# Mutating a minibinder against a poppy J domain-containing protein

The target was a J domain-containing protein from Papaver, possibly a single domain of it: MLEKQNEKEERVKQDLLAKKELARKEEEEQKQRELQEEMERAKQDRSAIKNENLEQEIRERQEKRVKKERERQKREQEDAAEKQRIQDEVETTLRERIRGCNDLTSVLRRFGFSVPPGATEQEILKISKKVAYMKLHPDRTINLPLYGRIEAQEKMKIIQYTSQLESGDYRSTRENEDY

The starting binder had 68 residues: MMSAEEILREVRRLYRELRRMPPSRATFRLIDWLFMLSGYVRSNGDTEETRRKGREKLEEIEILMLIA

Computed backbone of the complex, before any changes:
Amino acid sequence: MLEKQNEKEERVKQDLLAKKELARKEEEEQKQRELQEEMERAKQDRSAIKNENLEQEIRERQEKRVKKERERQKREQEDAAEKQRIQDEVETTLRERIRGCNDLTSVLRRFGFSVPPGATEQEILKISKKVAYMKLHPDRTINLPLYGRIEAQEKMKIIQYTSQLESGDYRSTRENEDY
Amino acid sequence: MMSAEEILREVRRLYRELRRMPPSRATFRLIDWLFMLSGYVRSNGDTEETRRKGREKLEEIEILMLIA
Repeated sequence: MLEKQNEKEERVKQDLLAKKELARKEEEEQKQRELQEEMERAKQDRSAIKNENLEQEIRERQEKRVKKERERQKREQEDAAEKQRIQDEVETTLRERIRGCNDLTSVLRRFGFSVPPGATEQEILKISKKVAYMKLHPDRTINLPLYGRIEAQEKMKIIQYTSQLESGDYRSTRENEDY
Repeated sequence: MMSAEEILREVRRLYRELRRMPPSRATFRLIDWLFMLSGYVRSNGDTEETRRKGREKLEEIEILMLIA
């Protein structure tokens, strides 16, 4: 009787210890799962922050490109306006300087080019072509400031027009722009 | 940009102005050139090329009237 009761109590103790050990393992496994989930959330959070930083960097680069393009367009508009202002000033000034000239000789002299007294019509034409090519041509004025380049082109145009009027040649040299 | 019709109006205006100037070899030539320009514009119609060439020739004649 007593020996069977002691054996039964020992089995109950062994069962309780086994249940306690199983519960401990289950609790430990639950804590490991929770830790792994926390680490996975932290990894996702770092990835999200990295993506936000990349997106911000892309936006900043795009904003810089837009600003640079606006500045380029503003400079182009300012340069075009300055070029037009200079063109208008040169046209007004040179047209006033040639007012009252009556031949190619007087136009050349008004522009500061020497024409010998008594030069023949053929000599004057030769001088005008030499001046246009050697002094006024875009290739000879490329190093001048913008005003000087525009002025040279306008002088060359007026000299050519005057030469054609004196020869009676209606056909413009502008139709043959490659000469 | 001037139309062909506007170019022809300017031709008539410049012709009237040239007639009031002292007659000379230059003024007679410029009158002849206005006639040639009118003929060119009337013959070629209102195209971009006609407008461009017509405007350039008007500018040339206007500049040369300062010298005539």

The site was largely helical. Binder helix 2 lay against target Leu165 and Tyr170, while helix 3 ran past Tyr161, Ile98 and a charged patch comprising Glu91, Arg95, Glu154 and Lys157. Below, residues numbered up to 68 belong to the binder, and higher numbers to the target. All structures and effects on binding were computed, so they are plausible estimates rather than measurements.

Step 1. The mutations p.Arg29Asn + p.Leu37Tyr + p.Glu59Leu were predicted to impair binding severely, so the starting design remained the running best. Arg29 had hydrogen-bonded to the target backbone at Leu165 and Glu166, which the shorter asparagine might not reach. Leu59 gave up salt bridges to Arg95 and Lys157, and the bulkier Tyr37 replaced a leucine that only grazed Tyr170. No reliable pose emerged to separate these effects.

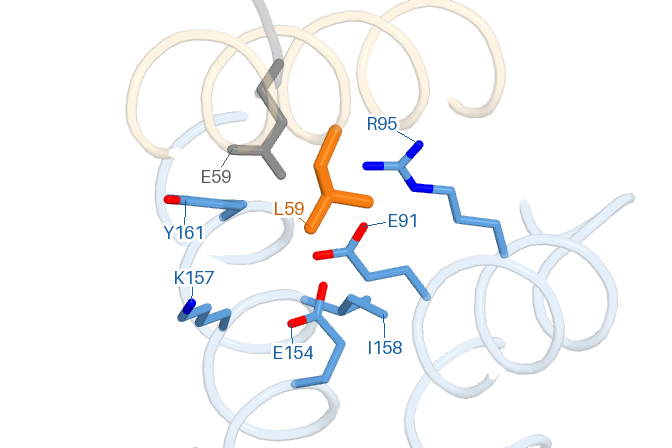
Binder p.Glu59Leu beside target Glu91, Arg95, Glu154 and Lys157, with the old side chain gray, the new one orange and target residues blue. Dashes in these pictures mark polar contacts in a single prediction; a bond that most other predictions lack is treated as absent in the text.

Step 2. With p.Leu64Val + p.Leu66Ala, the prediction was impaired binding, and the pair was dropped. Leu64 had rested on target Tyr161 and Leu165, and Leu66 on Arg95. The binder settled differently, with neither smaller residue in lasting contact, suggesting that this face needed more nonpolar bulk.

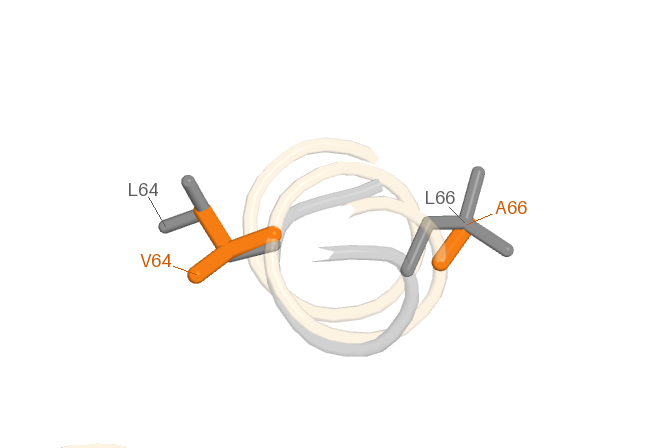
Binder p.Leu64Val + p.Leu66Ala, with the old binder overlaid on the variant's pose.

Step 3. The combination p.Ala26Lys + p.Asn44Arg + p.Glu62Ser was predicted to improve binding and became the running best. Ala26 had only brushed target Leu165, whereas lysine lay along it and hydrogen-bonded to the Asn102 backbone. Ser62 lightly touched Arg95, Arg44 made no stable contact, and binder Lys53 gained a salt bridge to Glu175. Lysine's reach offered a plausible explanation, though its contribution was not isolated.

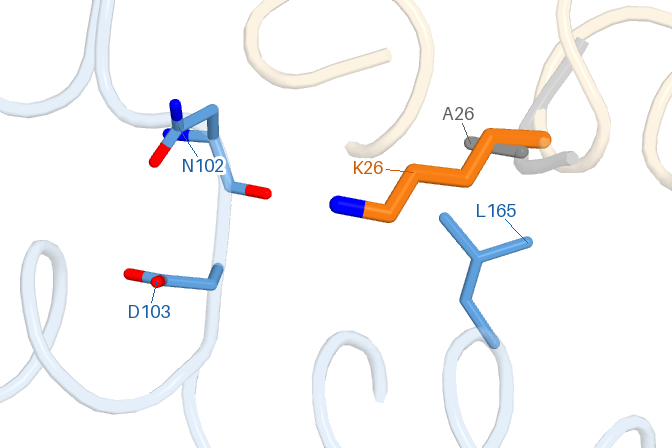
Binder p.Ala26Lys with target Asn102, Asp103 and Leu165.

Step 4. Introducing p.Lys26Arg + p.Leu66Glu was predicted to impair binding greatly, and neither was kept. The binder could not be placed with confidence. Arginine preserved the charge at 26 but changed the group that had bonded to Asn102. Glutamate might have paired with Arg95, yet it removed leucine's nonpolar contact with that residue and Ile98, perhaps the greater cost.

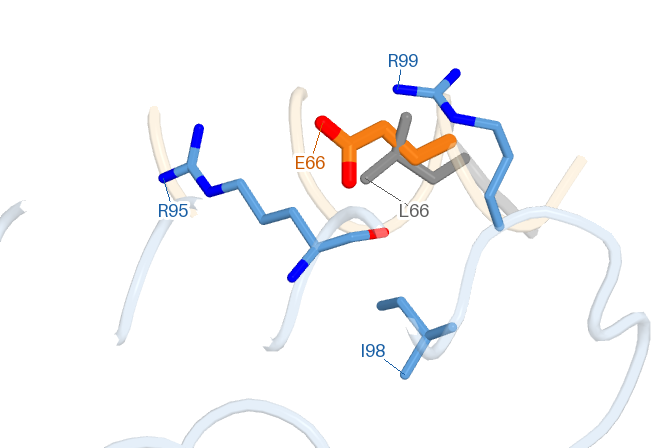
Binder p.Leu66Glu, overlaid on the earlier pose, with target Arg95, Ile98 and Arg99.

Step 5. For p.Leu30Gln + p.Met36Ser + p.Glu59Asp, a large impairment of binding was predicted, leaving the running best in place. Polar residues replaced Leu30 and Met36, which had covered target Leu165 and Tyr170. Aspartate shortened the reach toward Arg95 and Lys157 while keeping a negative charge near Glu91 and Glu154. Without a dependable pose, the causes stayed uncertain.

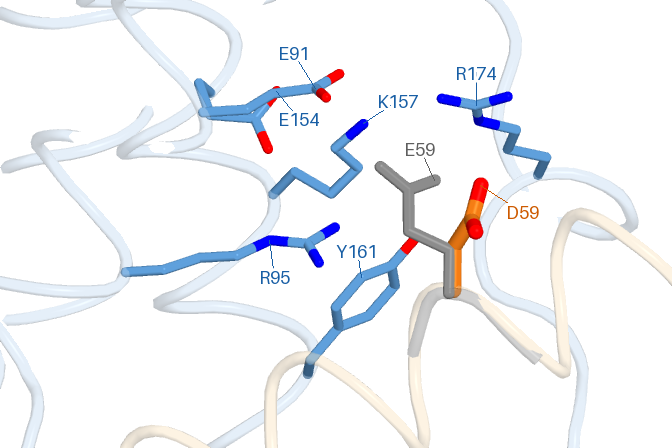
Binder p.Glu59Asp, overlaid on the earlier pose, with target Glu91, Arg95, Glu154 and Lys157.

Step 6. The pair p.Met36Asp + p.Thr50Val was predicted to impair binding and was discarded. Asp36 kept methionine's contact with target Tyr170 and added hydrogen bonds to it and Ser172, while position 50 stayed off the interface. However, Leu37 lost its backbone hydrogen bond to Tyr170, Trp33 left Asp169, and Lys53 parted from Glu175. New hydrogen bonds apparently did not repay these losses.

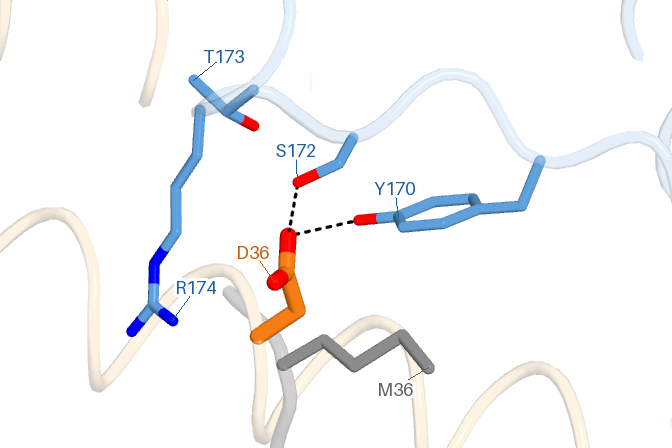
Binder p.Met36Asp with target Tyr170, Ser172, Thr173 and Arg174.

Step 7. Binding was predicted to be strongly impaired by p.Met36Tyr + p.Leu37Lys + p.Lys57Ile, which were set aside. All three original residues had engaged target Tyr170, and isoleucine could not reproduce the hydrogen bond from Lys57 to its backbone. A larger ring at 36 and a charge at 37 may have added strain, but no trustworthy pose was found.

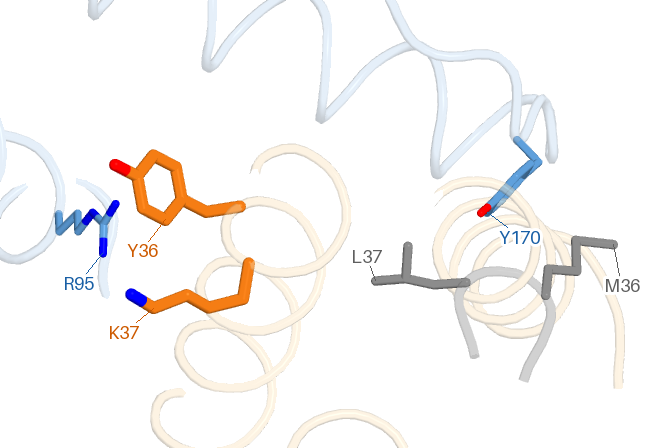
Binder p.Met36Tyr + p.Leu37Lys, overlaid on the earlier pose, with target Arg95 and Tyr170.

Step 8. Next came p.Arg29Glu + p.Lys57Tyr + p.Ile67Asp, predicted to impair binding and not retained. The binder took another position, where none of the new residues held the target. Glutamate could not donate Arg29's hydrogen bonds, Tyr57 lost lysine's hold on Tyr170, and aspartate probably suited the largely nonpolar surface of Ile98, Cys101 and Thr162 poorly.

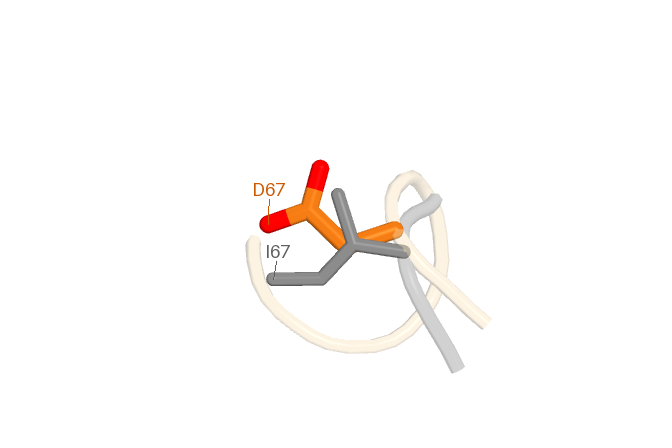
Binder p.Ile67Asp, with the old binder overlaid on the variant's pose.

Step 9. With p.Glu59Arg + p.Glu60Met, binding was predicted to improve, making this the running best. Arg59 turned repulsion from target Glu91 and Glu154 into salt bridges, although it now sat near the positive Lys157. Met60 spread across Lys157, Ile158 and Tyr161, where glutamate had met only Tyr161. The pose shifted: binder Glu56 paired with Lys157, Trp33 reached Tyr161 and Tyr40 met Tyr179, while some loop contacts, including Lys53 with Glu175, disappeared. Charge matching and broader packing could both have helped.

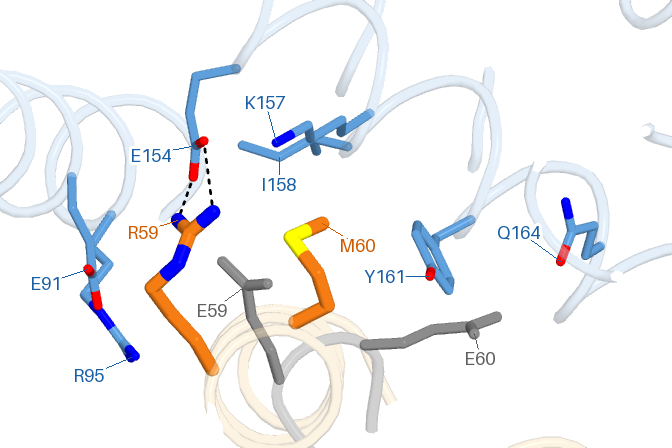
Binder p.Glu59Arg + p.Glu60Met with target Glu91, Glu154, Lys157, Ile158 and Tyr161.

Step 10. The set p.Lys26Leu + p.Ser62Val + p.Leu66Tyr was predicted to impair binding and was not adopted. Leu26 still touched target Asn102 and Leu165 but lost the backbone hydrogen bond, and Val62 lost the one serine now made to Arg95. Tyr66 extended to Arg99, and binder Asp32 paired with Arg171, but these additions seemingly fell short of compensating.

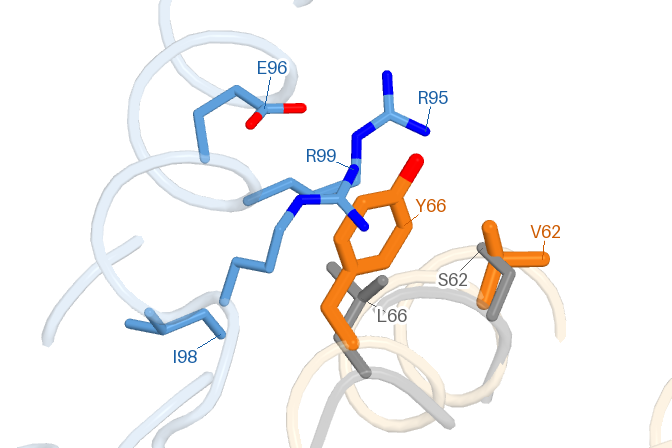
Binder p.Leu66Tyr + p.Ser62Val with target Arg95, Glu96, Ile98 and Arg99.

Step 11. Together, p.Lys57Phe + p.Ile67Leu were predicted to impair binding sharply, so the running best stood. Phe57 kept lysine's partners, target Tyr161 and Tyr179, and Leu67 kept isoleucine's, Cys101, Val107 and Thr162. Binder Met36 lost touch with Tyr170, but the contacts did little to explain so large an effect.

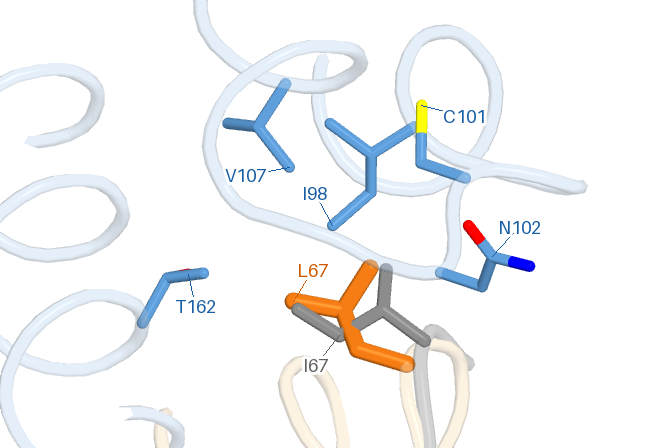
Binder p.Ile67Leu with target Ile98, Cys101, Val107 and Thr162.

Step 12. The prediction for p.Lys26Asp + p.Arg44Glu + p.Leu64Met was heavily impaired binding, and all three were abandoned. The pose was too uncertain to interpret. Aspartate lacked lysine's length and its hydrogen-bond donor for target Asn102, and methionine may have fitted Tyr161 and Thr162 less well than leucine. Arg44 had no lasting contact to lose.

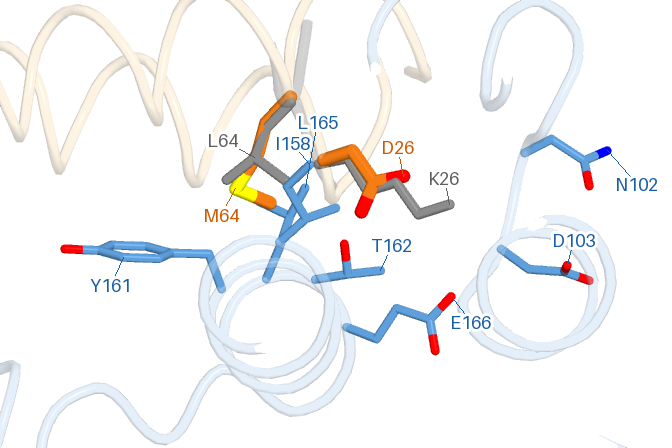
Binder p.Lys26Asp + p.Leu64Met, overlaid on the earlier pose, with target Asn102, Asp103, Tyr161 and Thr162.

Step 13. Combining p.Glu56Asn + p.Ile67Glu was predicted to impair binding drastically, and the pair was rejected. The binder docked differently, with both positions disengaged. Neutral asparagine forfeited the salt bridge to target Lys157, while glutamate, like aspartate in step 8, probably resisted burial against Cys101, Val107 and Thr162.

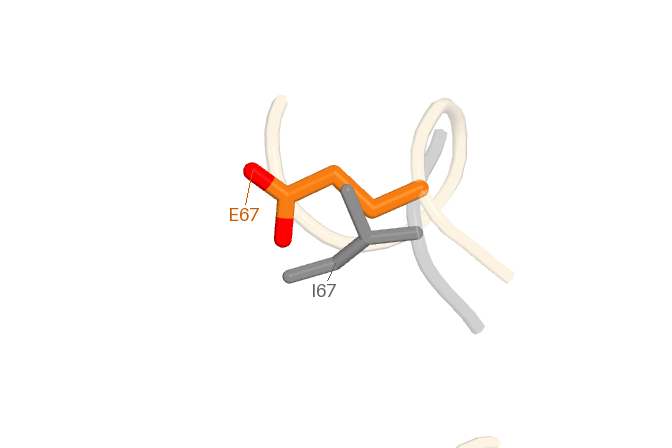
Binder p.Ile67Glu, with the old binder overlaid on the variant's pose.

Step 14. The mutations p.Ser43Arg + p.Ile67Leu were predicted to leave binding essentially unchanged and were not carried forward. Unlike serine, Arg43 reached the target, pairing with Glu177, but Arg59 lost its salt bridge to Glu91 and Lys57 left Tyr179. Leu67 again preserved isoleucine's contacts. This pointed to Phe57 as the likelier problem in step 11, unless Arg43 masked a cost here.

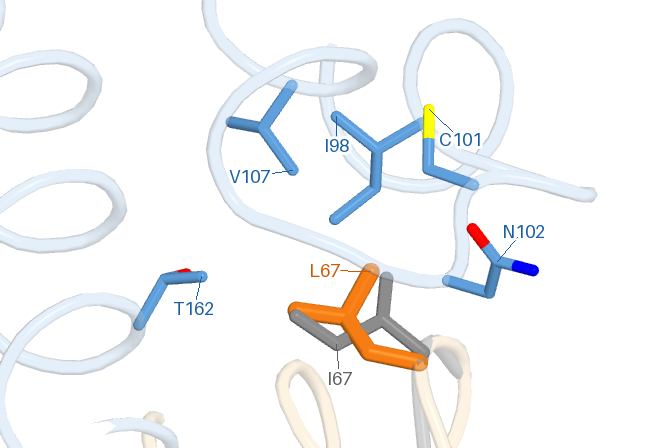
Binder p.Ile67Leu with target Ile98, Cys101, Asn102, Val107 and Thr162.

Step 15. A major impairment of binding was predicted for p.Tyr40Phe + p.Ser62Thr + p.Ile63Glu, and the running best was retained. No convincing pose formed. Phenylalanine kept a ring for target Tyr179, and threonine a hydroxyl for Arg95. The likeliest offender was Glu63, which put a negative charge where isoleucine had nestled against Glu91, Arg95 and Ile158.

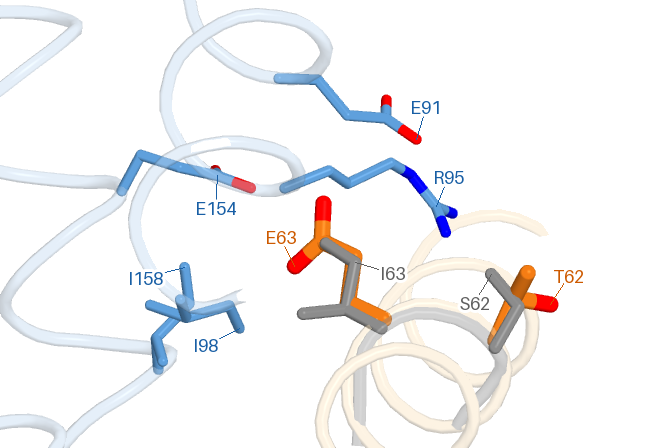
Binder p.Ile63Glu + p.Ser62Thr, overlaid on the earlier pose, with target Glu91, Arg95 and Ile158.

The best design overall came from step 9 and carried p.Ala26Lys + p.Asn44Arg + p.Glu59Arg + p.Glu60Met + p.Glu62Ser. Its interface was modelled confidently, and its predicted binding was greatly improved over the start.

Final sequence: MMSAEEILREVRRLYRELRRMPPSRKTFRLIDWLFMLSGYVRSRGDTEETRRKGREKLRMISILMLIA

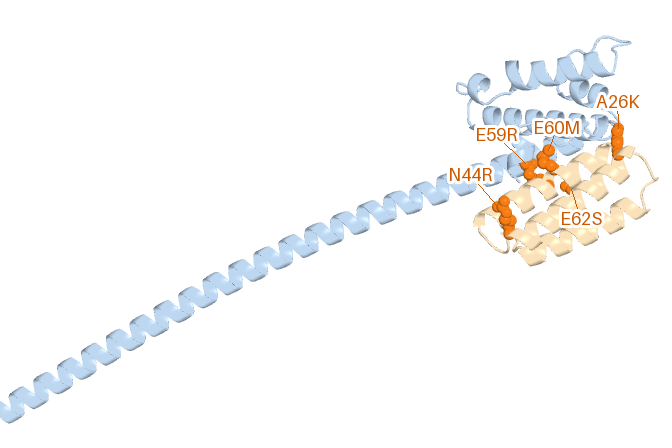
The final complex, with the target pale blue, the binder pale orange and side chains that differ from the start as orange spheres.

The predictions favored a broad nonpolar core: binder Leu30, Trp33 and Met36 over target Leu165 and Tyr170, Met60, Ile63 and Leu64 around Ile158 and Tyr161, Leu66 along Arg95, and isoleucine or possibly leucine at 67 against Val107. Around it, they favored long hydrogen-bond donors, Lys26 and Arg29, for the target backbone, and a small donor or acceptor, Ser62, for Arg95. Charges were best matched locally, with Arg59 facing Glu91 and Glu154, and Glu56 facing Lys157.

The predictions argued against acids at 36, 63, 66 or 67, smaller residues at 64 and 66, and replacing Lys26, Arg29 or Lys57. Because mutations always came in groups, these preferences were inferences rather than isolated effects.